User: A histidine flanked by arginines sits on one helix of the target, a BON domain-containing protein from an Armatimonadota bacterium. An 87-residue minibinder is designed against this site.

Target: MAREENLRLVRRVRHEFARHPIDTNLMVVSANHGIVKIQGTIKRMRGHDIDVEATVHKIATNLRGKDGIRDVVIECMFR

Starting binder: PSPREEEEIREAVLALIGELLDVLDELIEAMYAAQERHGLDPDETEAAIERIQAKVFAKIKREDTTLDEYRALIAELRRMLAAVRGQ

Computed backbone of the complex, before any changes:
């Protein structure tokens, strides 16, 4: 996979996560051969009472099969 | 502000962030289209996109970014989008 393609996938994923009230400062996103990995830690944003894990899985579901993303693998911690 | 008013402010912030990211996505696509149309250097296009993205995320990352600051940034990106599309 070309470096430019991987950068576009990571950008697309980060933009989608940023739409939700979750703290992604410790999130790590990588892409290779259309497979996106979500690693690191994702936290609840202060002042929001949401289920972070459920939100992340919903985001992943919405991303799969779109814009060159073949799959999203969730390997992060939730806090 | 009351808990209800604080929630309304948070929802307004999330709505503006959504609009900001929509405009950013449109701008990035327009910049790639301009690169192809004019034969621009791909590395320079990527660097310009990264600078704009960094500016946007610096604002989103701050807890104290105001509604007016988001509105100003949205307006800035819309001006850039119009300029790129007019090339």
């Amino acid at each position: 996979m070309a470096r430019e393609e991987n950068l576009r996938l990571v950008r697309r994923v980060r933009h989608e996560f940023a739409r939700h009230p979750i703290d992604t400062n410790l999130m790590v996103v990588s892409a290779n051969h259309g497979i996106v990995k979500i690693q690191g830690t994702i936290k609840r944003m202060r002042g929001h009472d949401i289920d972070v894990e459920a939100t992340v899985h919903k985001i992943a579901t919405n991303l799969r099969g779109k814009d060159g993303i073949r799959d999203v693998v969730i390997e992060c911690m939730f806090r | 502000p009351s808990p209800r008013e604080e929630e309304e402010i948070r929802e307004a912030v999330l709505a503006l962030i959504g609009e900001l990211l929509d405009v950013l996505d449109e701008l990035i696509e327009a910049m790639y289209a301009a690169q192809e149309r004019h034969g621009l250097d791909p590395d320079e296009t990527e660097a310009a996109i990264e600078r704009i993205q960094a500016k946007v995320f610096a604002k989103i990352k701050r807890e104290d970014t105001t509604l007016d600051e988001y509105r100003a940034l949205i307006a800035e990106l819309r001006r850039m989008l119009a300029a790129v599309r007019g090339q």

How do the two meet?

Expert: Every structure and outcome here is a model's prediction, plausible but untested by measurement. The binder's first two helices lie against the target helix carrying that histidine, His15, along with Arg8, Arg11, Arg14 and Arg19. The binder also reaches target loops around Pro21 and Gly47.

User: The first round tries Glu63Ser. The binder's Glu63, in a loop, forms a salt bridge with the target's Arg46. What happens?

Expert: Predicted binding is essentially unchanged, and the starting design remains the current lead. Ser63 makes no lasting target contact, so that bridge seems dispensable.

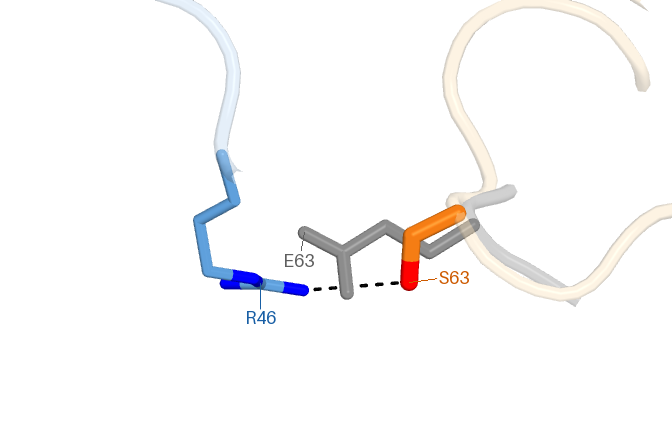
Glu63Ser near Arg46, with the old side chain gray, the new one orange and target residues blue. The close-ups each come from a single predicted structure, whose polar contacts are dashed; the text counts only contacts that most of the models share.

User: What about Asp25Ser + Ile28Leu, in the first helix? Asp25 hydrogen-bonds to the target's His15 and pairs with its Arg19, while Ile28 only grazes Arg11 and His15.

Expert: That is a large predicted loss, and the model cannot place the binder reliably. Removing a carboxylate that serves two partners is a plausible cause, though this round cannot separate the replacements.

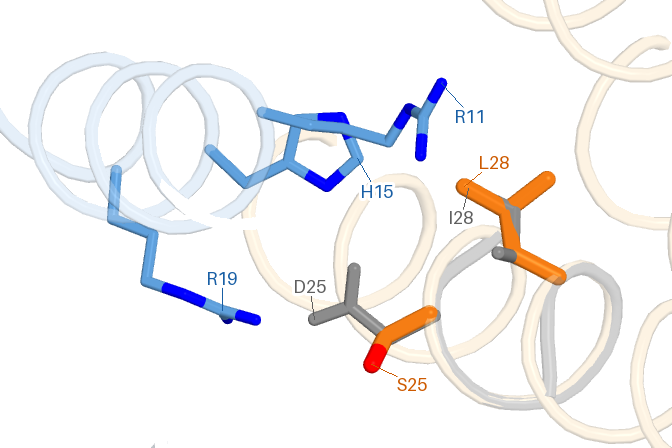
Asp25Ser + Ile28Leu overlaid on the earlier pose, with the target's Arg11, His15 and Arg19.

User: In the second helix, Phe57 rests against the target's His15 and Ala18, and Lys61 brushes its Asn25. How does Phe57Thr + Lys61Ser fare?

Expert: It is predicted to bind much worse, with no dependable arrangement. Threonine probably cannot cover the surface the ring does, but the shortened Lys61 may contribute.

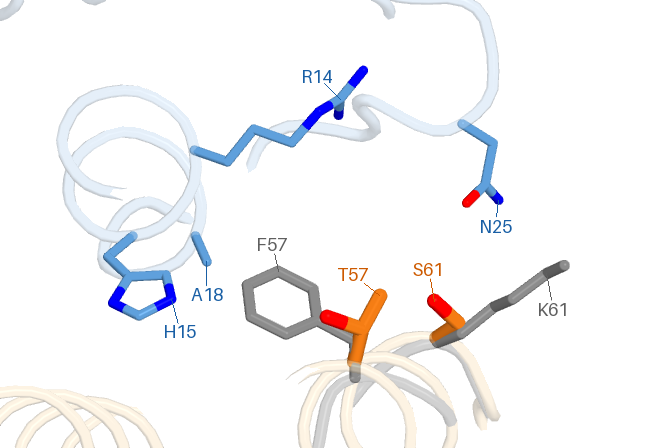
Phe57Thr + Lys61Ser overlaid on the earlier pose, with the target's His15, Ala18 and Asn25.

User: And Asp25Tyr, replacing the aspartate that links the target's His15 and Arg19?

Expert: It is predicted to impair binding severely. The complex becomes uncertain, likely because a bulky, neutral ring cannot reproduce the compact carboxylate's interactions.

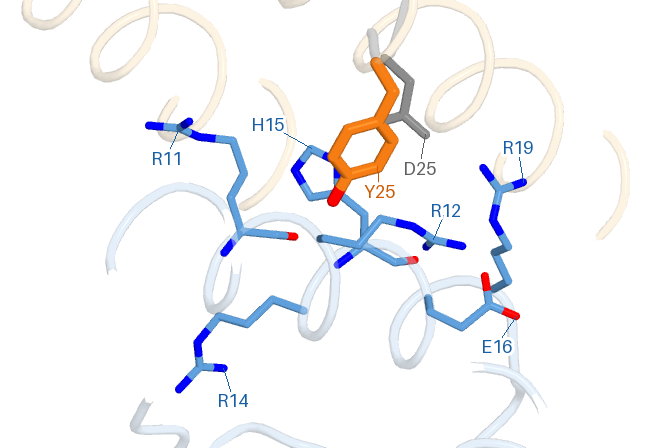
Asp25Tyr overlaid on the earlier pose, with target residues including His15 and Arg19.

User: Take Arg10Asn + Leu24Arg, both in the first helix. Arg10 hydrogen-bonds to the backbone of the target's Gly47 and lies against Gly47 and His48. Leu24 touches the target's His15.

Expert: The predicted loss is large, and no trustworthy pose emerges. Asparagine may be too short to reach the loop, and arginine at 24 brings positive charge toward an already positive face. Either could be responsible.

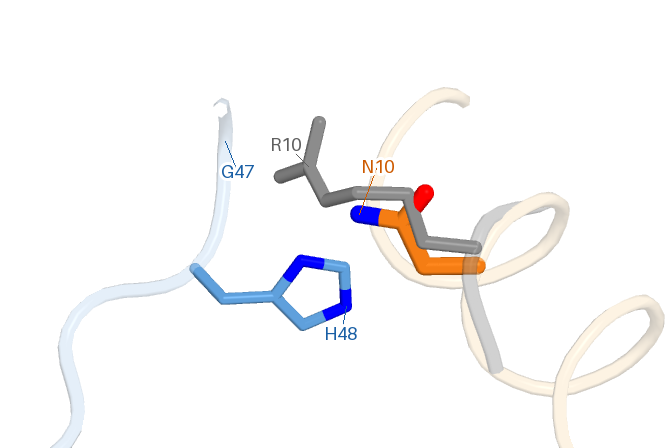
Arg10Asn overlaid on the earlier pose, with the target's Gly47 and His48.

User: What does Leu14Met + Glu63Asp do? Leu14, in the first helix, sits against the target's Pro21, and Glu63 pairs with its Arg46.

Expert: This pair is predicted to improve binding and becomes the current lead. Met14 touches the target's His20 as well as Pro21, while Asp63 keeps the salt bridge. The longer, flexible methionine may fit this loop more closely, though neither replacement is tested alone.

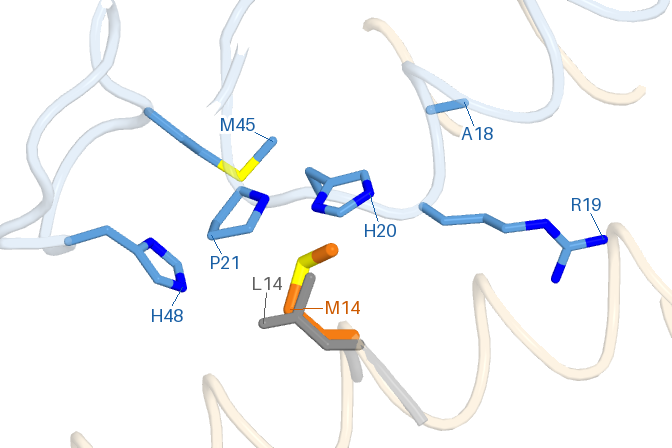
Leu14Met with target residues including His20, Pro21 and Met45.

User: Asp43, in the second helix, starts out near the target's Glu4 but has no consistent contact in the current lead. What about Asp43Glu?

Expert: The prediction shows no real change, so Asp43 stays. Glu43 finds no regular partner either, which suggests a peripheral position.

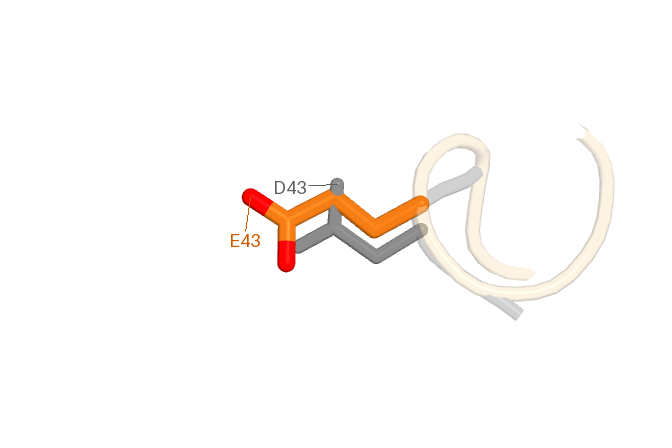
Asp43Glu, with no target residue near enough to draw.

User: Tyr32, in the first helix, hydrogen-bonds to the target's Arg8 and Arg11 and leans on Arg8. How does Tyr32Arg turn out?

Expert: Binding is predicted to be far worse, and the binder's placement is unresolved. An aromatic ring with a hydroxyl suits arginine neighbors, whereas another arginine probably repels them.

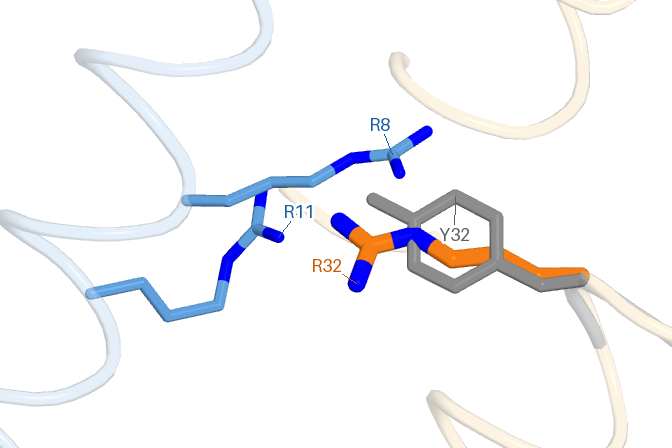
Tyr32Arg overlaid on the earlier pose, with the target's Arg8 and Arg11.

User: Consider Met14Ile + Leu24Tyr. Met14 lies on the target's His20 and Pro21, and Leu24 on its His15.

Expert: Together they give a large predicted loss, without a credible pose. Isoleucine branches next to the backbone and may fit the loop poorly, while tyrosine may crowd His15. Their effects cannot be separated.

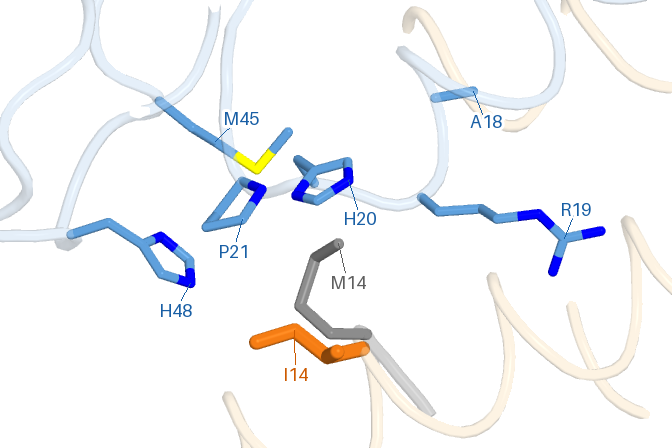
Met14Ile overlaid on the earlier pose, with target residues including His20 and Pro21.

User: And Met14Thr + Lys61Ala? Met14 has those same loop contacts, and Lys61 now rests against the target's Asn25.

Expert: This variant is predicted to bind much worse, and the model settles on no clear complex. Both side chains shrink, so contact could be lost at either place.

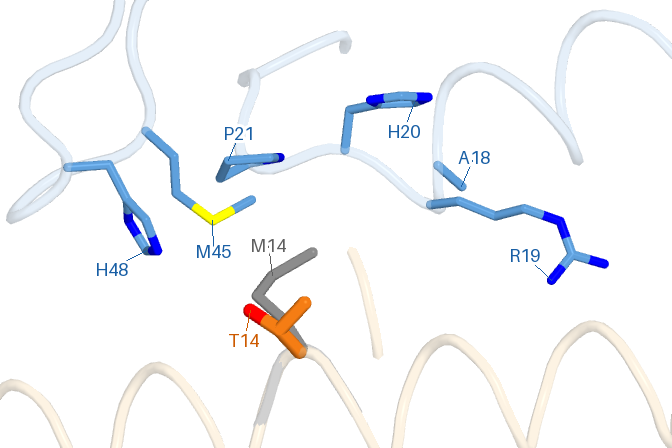
Met14Thr overlaid on the earlier pose, with target residues including His20 and Pro21.

User: What about Leu24Ile + Gln53Leu? Leu24 touches the target's His15. Gln53, in the second helix, hydrogen-bonds to the target's Arg11 and His15 and lies along Arg11.

Expert: It is predicted to impair binding greatly. Ile24 still touches His15 and Leu53 still touches Arg11, but the hydrogen bonds from position 53 vanish. The binder's Leu21 and Asp25 gain contact with His15, while Phe57 loses it and Lys61 leaves Asn25. The missing polar group is a likely cause, although Ile24 may share the blame.

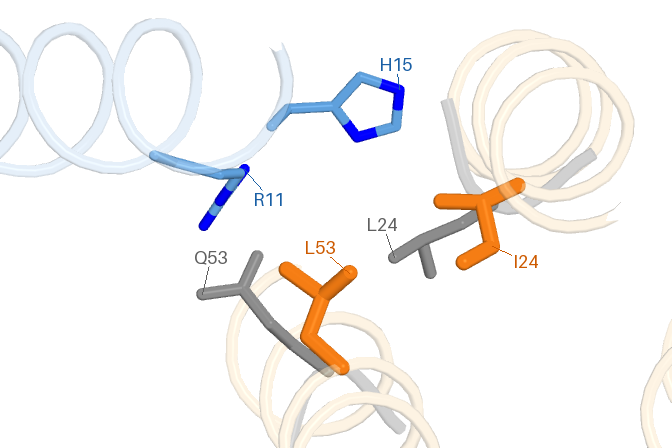
Leu24Ile + Gln53Leu with the target's Arg11 and His15.

User: Asp22, in the first helix, forms a salt bridge with the target's Arg19. What comes of Asp22Phe?

Expert: A large predicted loss, with the docking left in doubt. Phenylalanine adds bulk and cannot balance the arginine's charge, so Arg19 seems to need this acidic partner alongside Asp25.

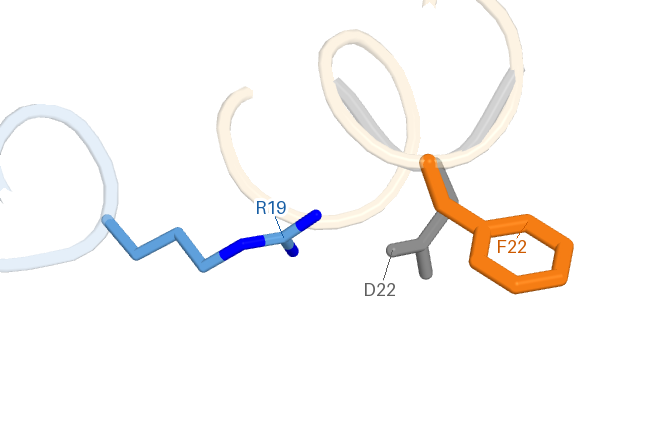
Asp22Phe overlaid on the earlier pose, with the target's Arg19.

User: How does Asp25Ser fare alone, given the aspartate's bonds to the target's His15 and Arg19?

Expert: It is predicted to bind far worse, with no reliable placement, so it could account for the earlier loss without Ile28Leu. Since small serine and large tyrosine both fare badly, the carboxylate itself probably matters.

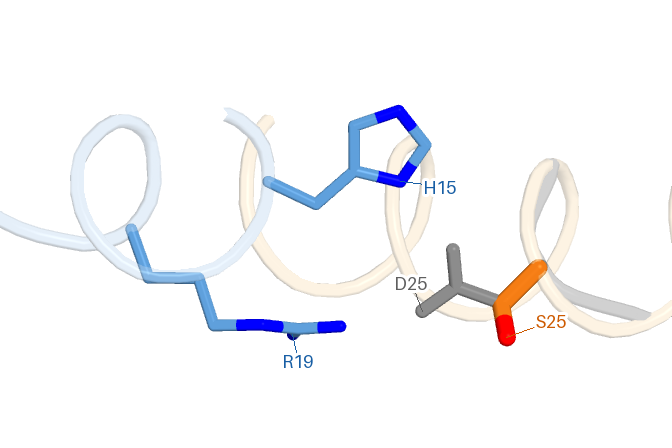
Asp25Ser overlaid on the earlier pose, with the target's His15 and Arg19.

User: Ile17, in the first helix, makes only glancing contact with the target's Ala18. What does Ile17Arg do?

Expert: It brings a predicted gain and becomes the current lead. Arg17 lies against the target's Met45. The binder's Leu21 gains contact with His15 and its Ile60 with Ala18, while Gln53 loses its hydrogen bond to Arg11. No new salt bridge appears, so the benefit probably comes from arginine's reach.

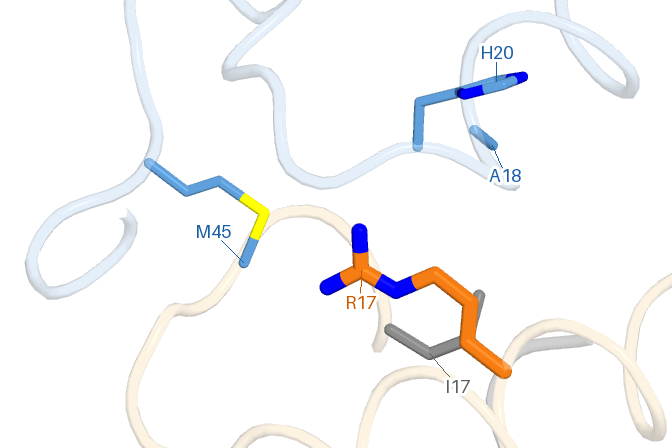
Ile17Arg with the target's Ala18, His20 and Met45.

User: Take Leu24Arg + Glu50Asp. Leu24 rests on the target's His15, and Glu50, in the second helix, pairs with its Arg11.

Expert: The predicted loss is large, and the pose is uncertain. Arg24 may be too long and too positive here, and Asp50 may fall short of Arg11. Both rounds with Leu24Arg go badly, but neither isolates it.

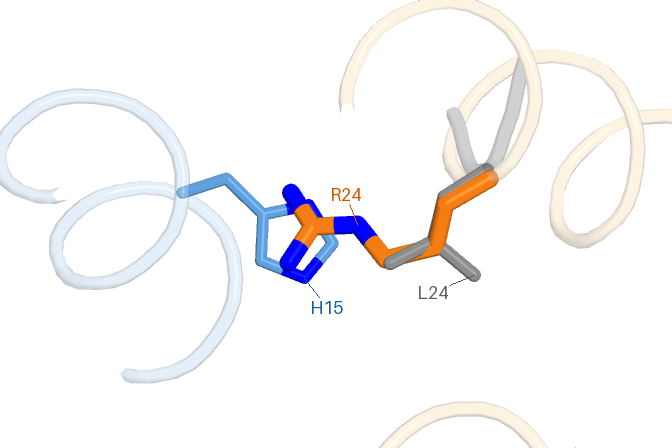
Leu24Arg overlaid on the earlier pose, with the target's His15.

User: What about Met14Thr alone? Met14 now touches the target's His20, Pro21 and Met45.

Expert: It is predicted to impair binding sharply, leaving no convincing complex. Threonine is short, polar and less suited to helices. Since leucine and methionine both work in the model, this position likely needs a longer hydrophobic side chain.

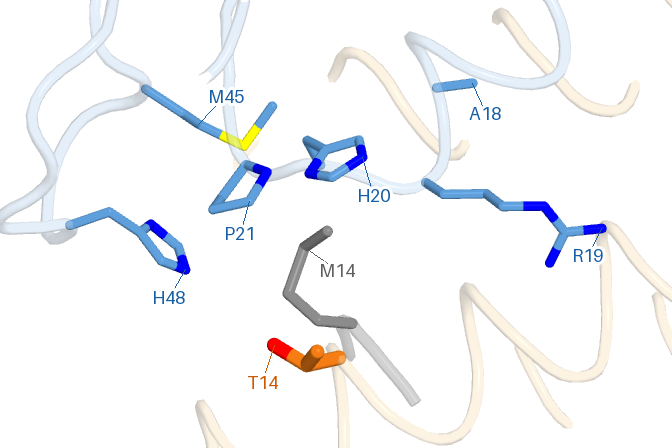
Met14Thr with target residues including His20, Pro21 and Met45.

User: Gln53 now lies against the target's Arg11 and His15 and hydrogen-bonds to His15. How does Gln53Asp fare?

Expert: It is predicted to bind better and becomes the current lead. Asp53 keeps the hydrogen bond to His15 and adds a salt bridge with the target's Arg14. The binder's Lys61 gains a backbone hydrogen bond with Asn25, while Ile60 leaves Ala18. Aspartate probably helps by pairing charges while preserving the polar contact that leucine cannot make.

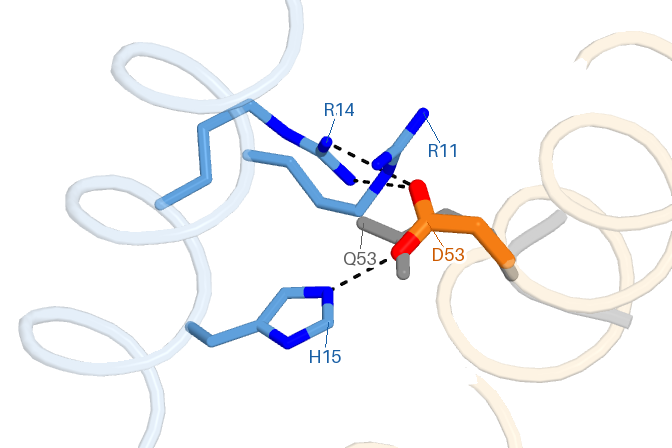
Gln53Asp with the target's Arg11, Arg14 and His15.

User: Which design is best overall, and what does this target want?

Expert: The best carries Leu14Met + Ile17Arg + Gln53Asp + Glu63Asp, a large predicted gain over the start, with a confidently modelled interface.

Final binder: PSPREEEEIREAVMALRGELLDVLDELIEAMYAAQERHGLDPDETEAAIERIDAKVFAKIKRDDTTLDEYRALIAELRRMLAAVRGQ

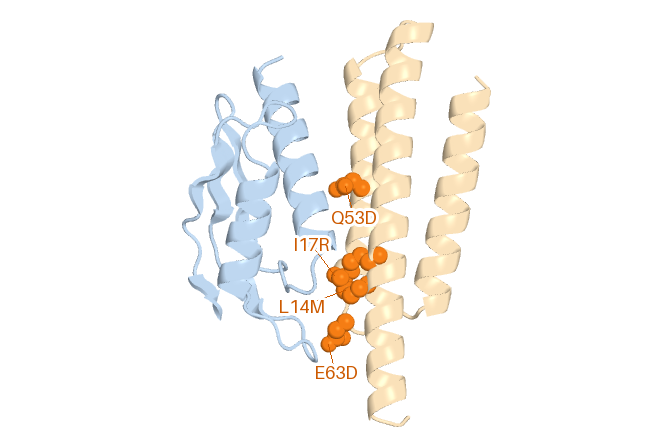
The final complex, with the target pale blue, the binder pale orange and changed side chains as orange spheres.

The predictions favor acidic side chains facing the target's arginine-rich helix: Asp22 and Asp25 for Arg19, and Asp53 for Arg14, with Asp25 and Asp53 also bonding to His15. They favor Tyr32 beside the target's Arg8 and Arg11, and long side chains, Met14 and Arg17, against its loops.

The binder's Leu21, Leu24 and Phe57 cover His15, its Glu46 and Glu50 pair with Arg11, and its Arg10 reaches Gly47, though no round tests these individually. Positions 43 and 63 appear more forgiving.

The predictions argue against removing the carboxylates at 22 or 25, placing arginine at 32 or shortening 14 to threonine. Less certainly, they also disfavor disturbing Leu24 or making 53 nonpolar.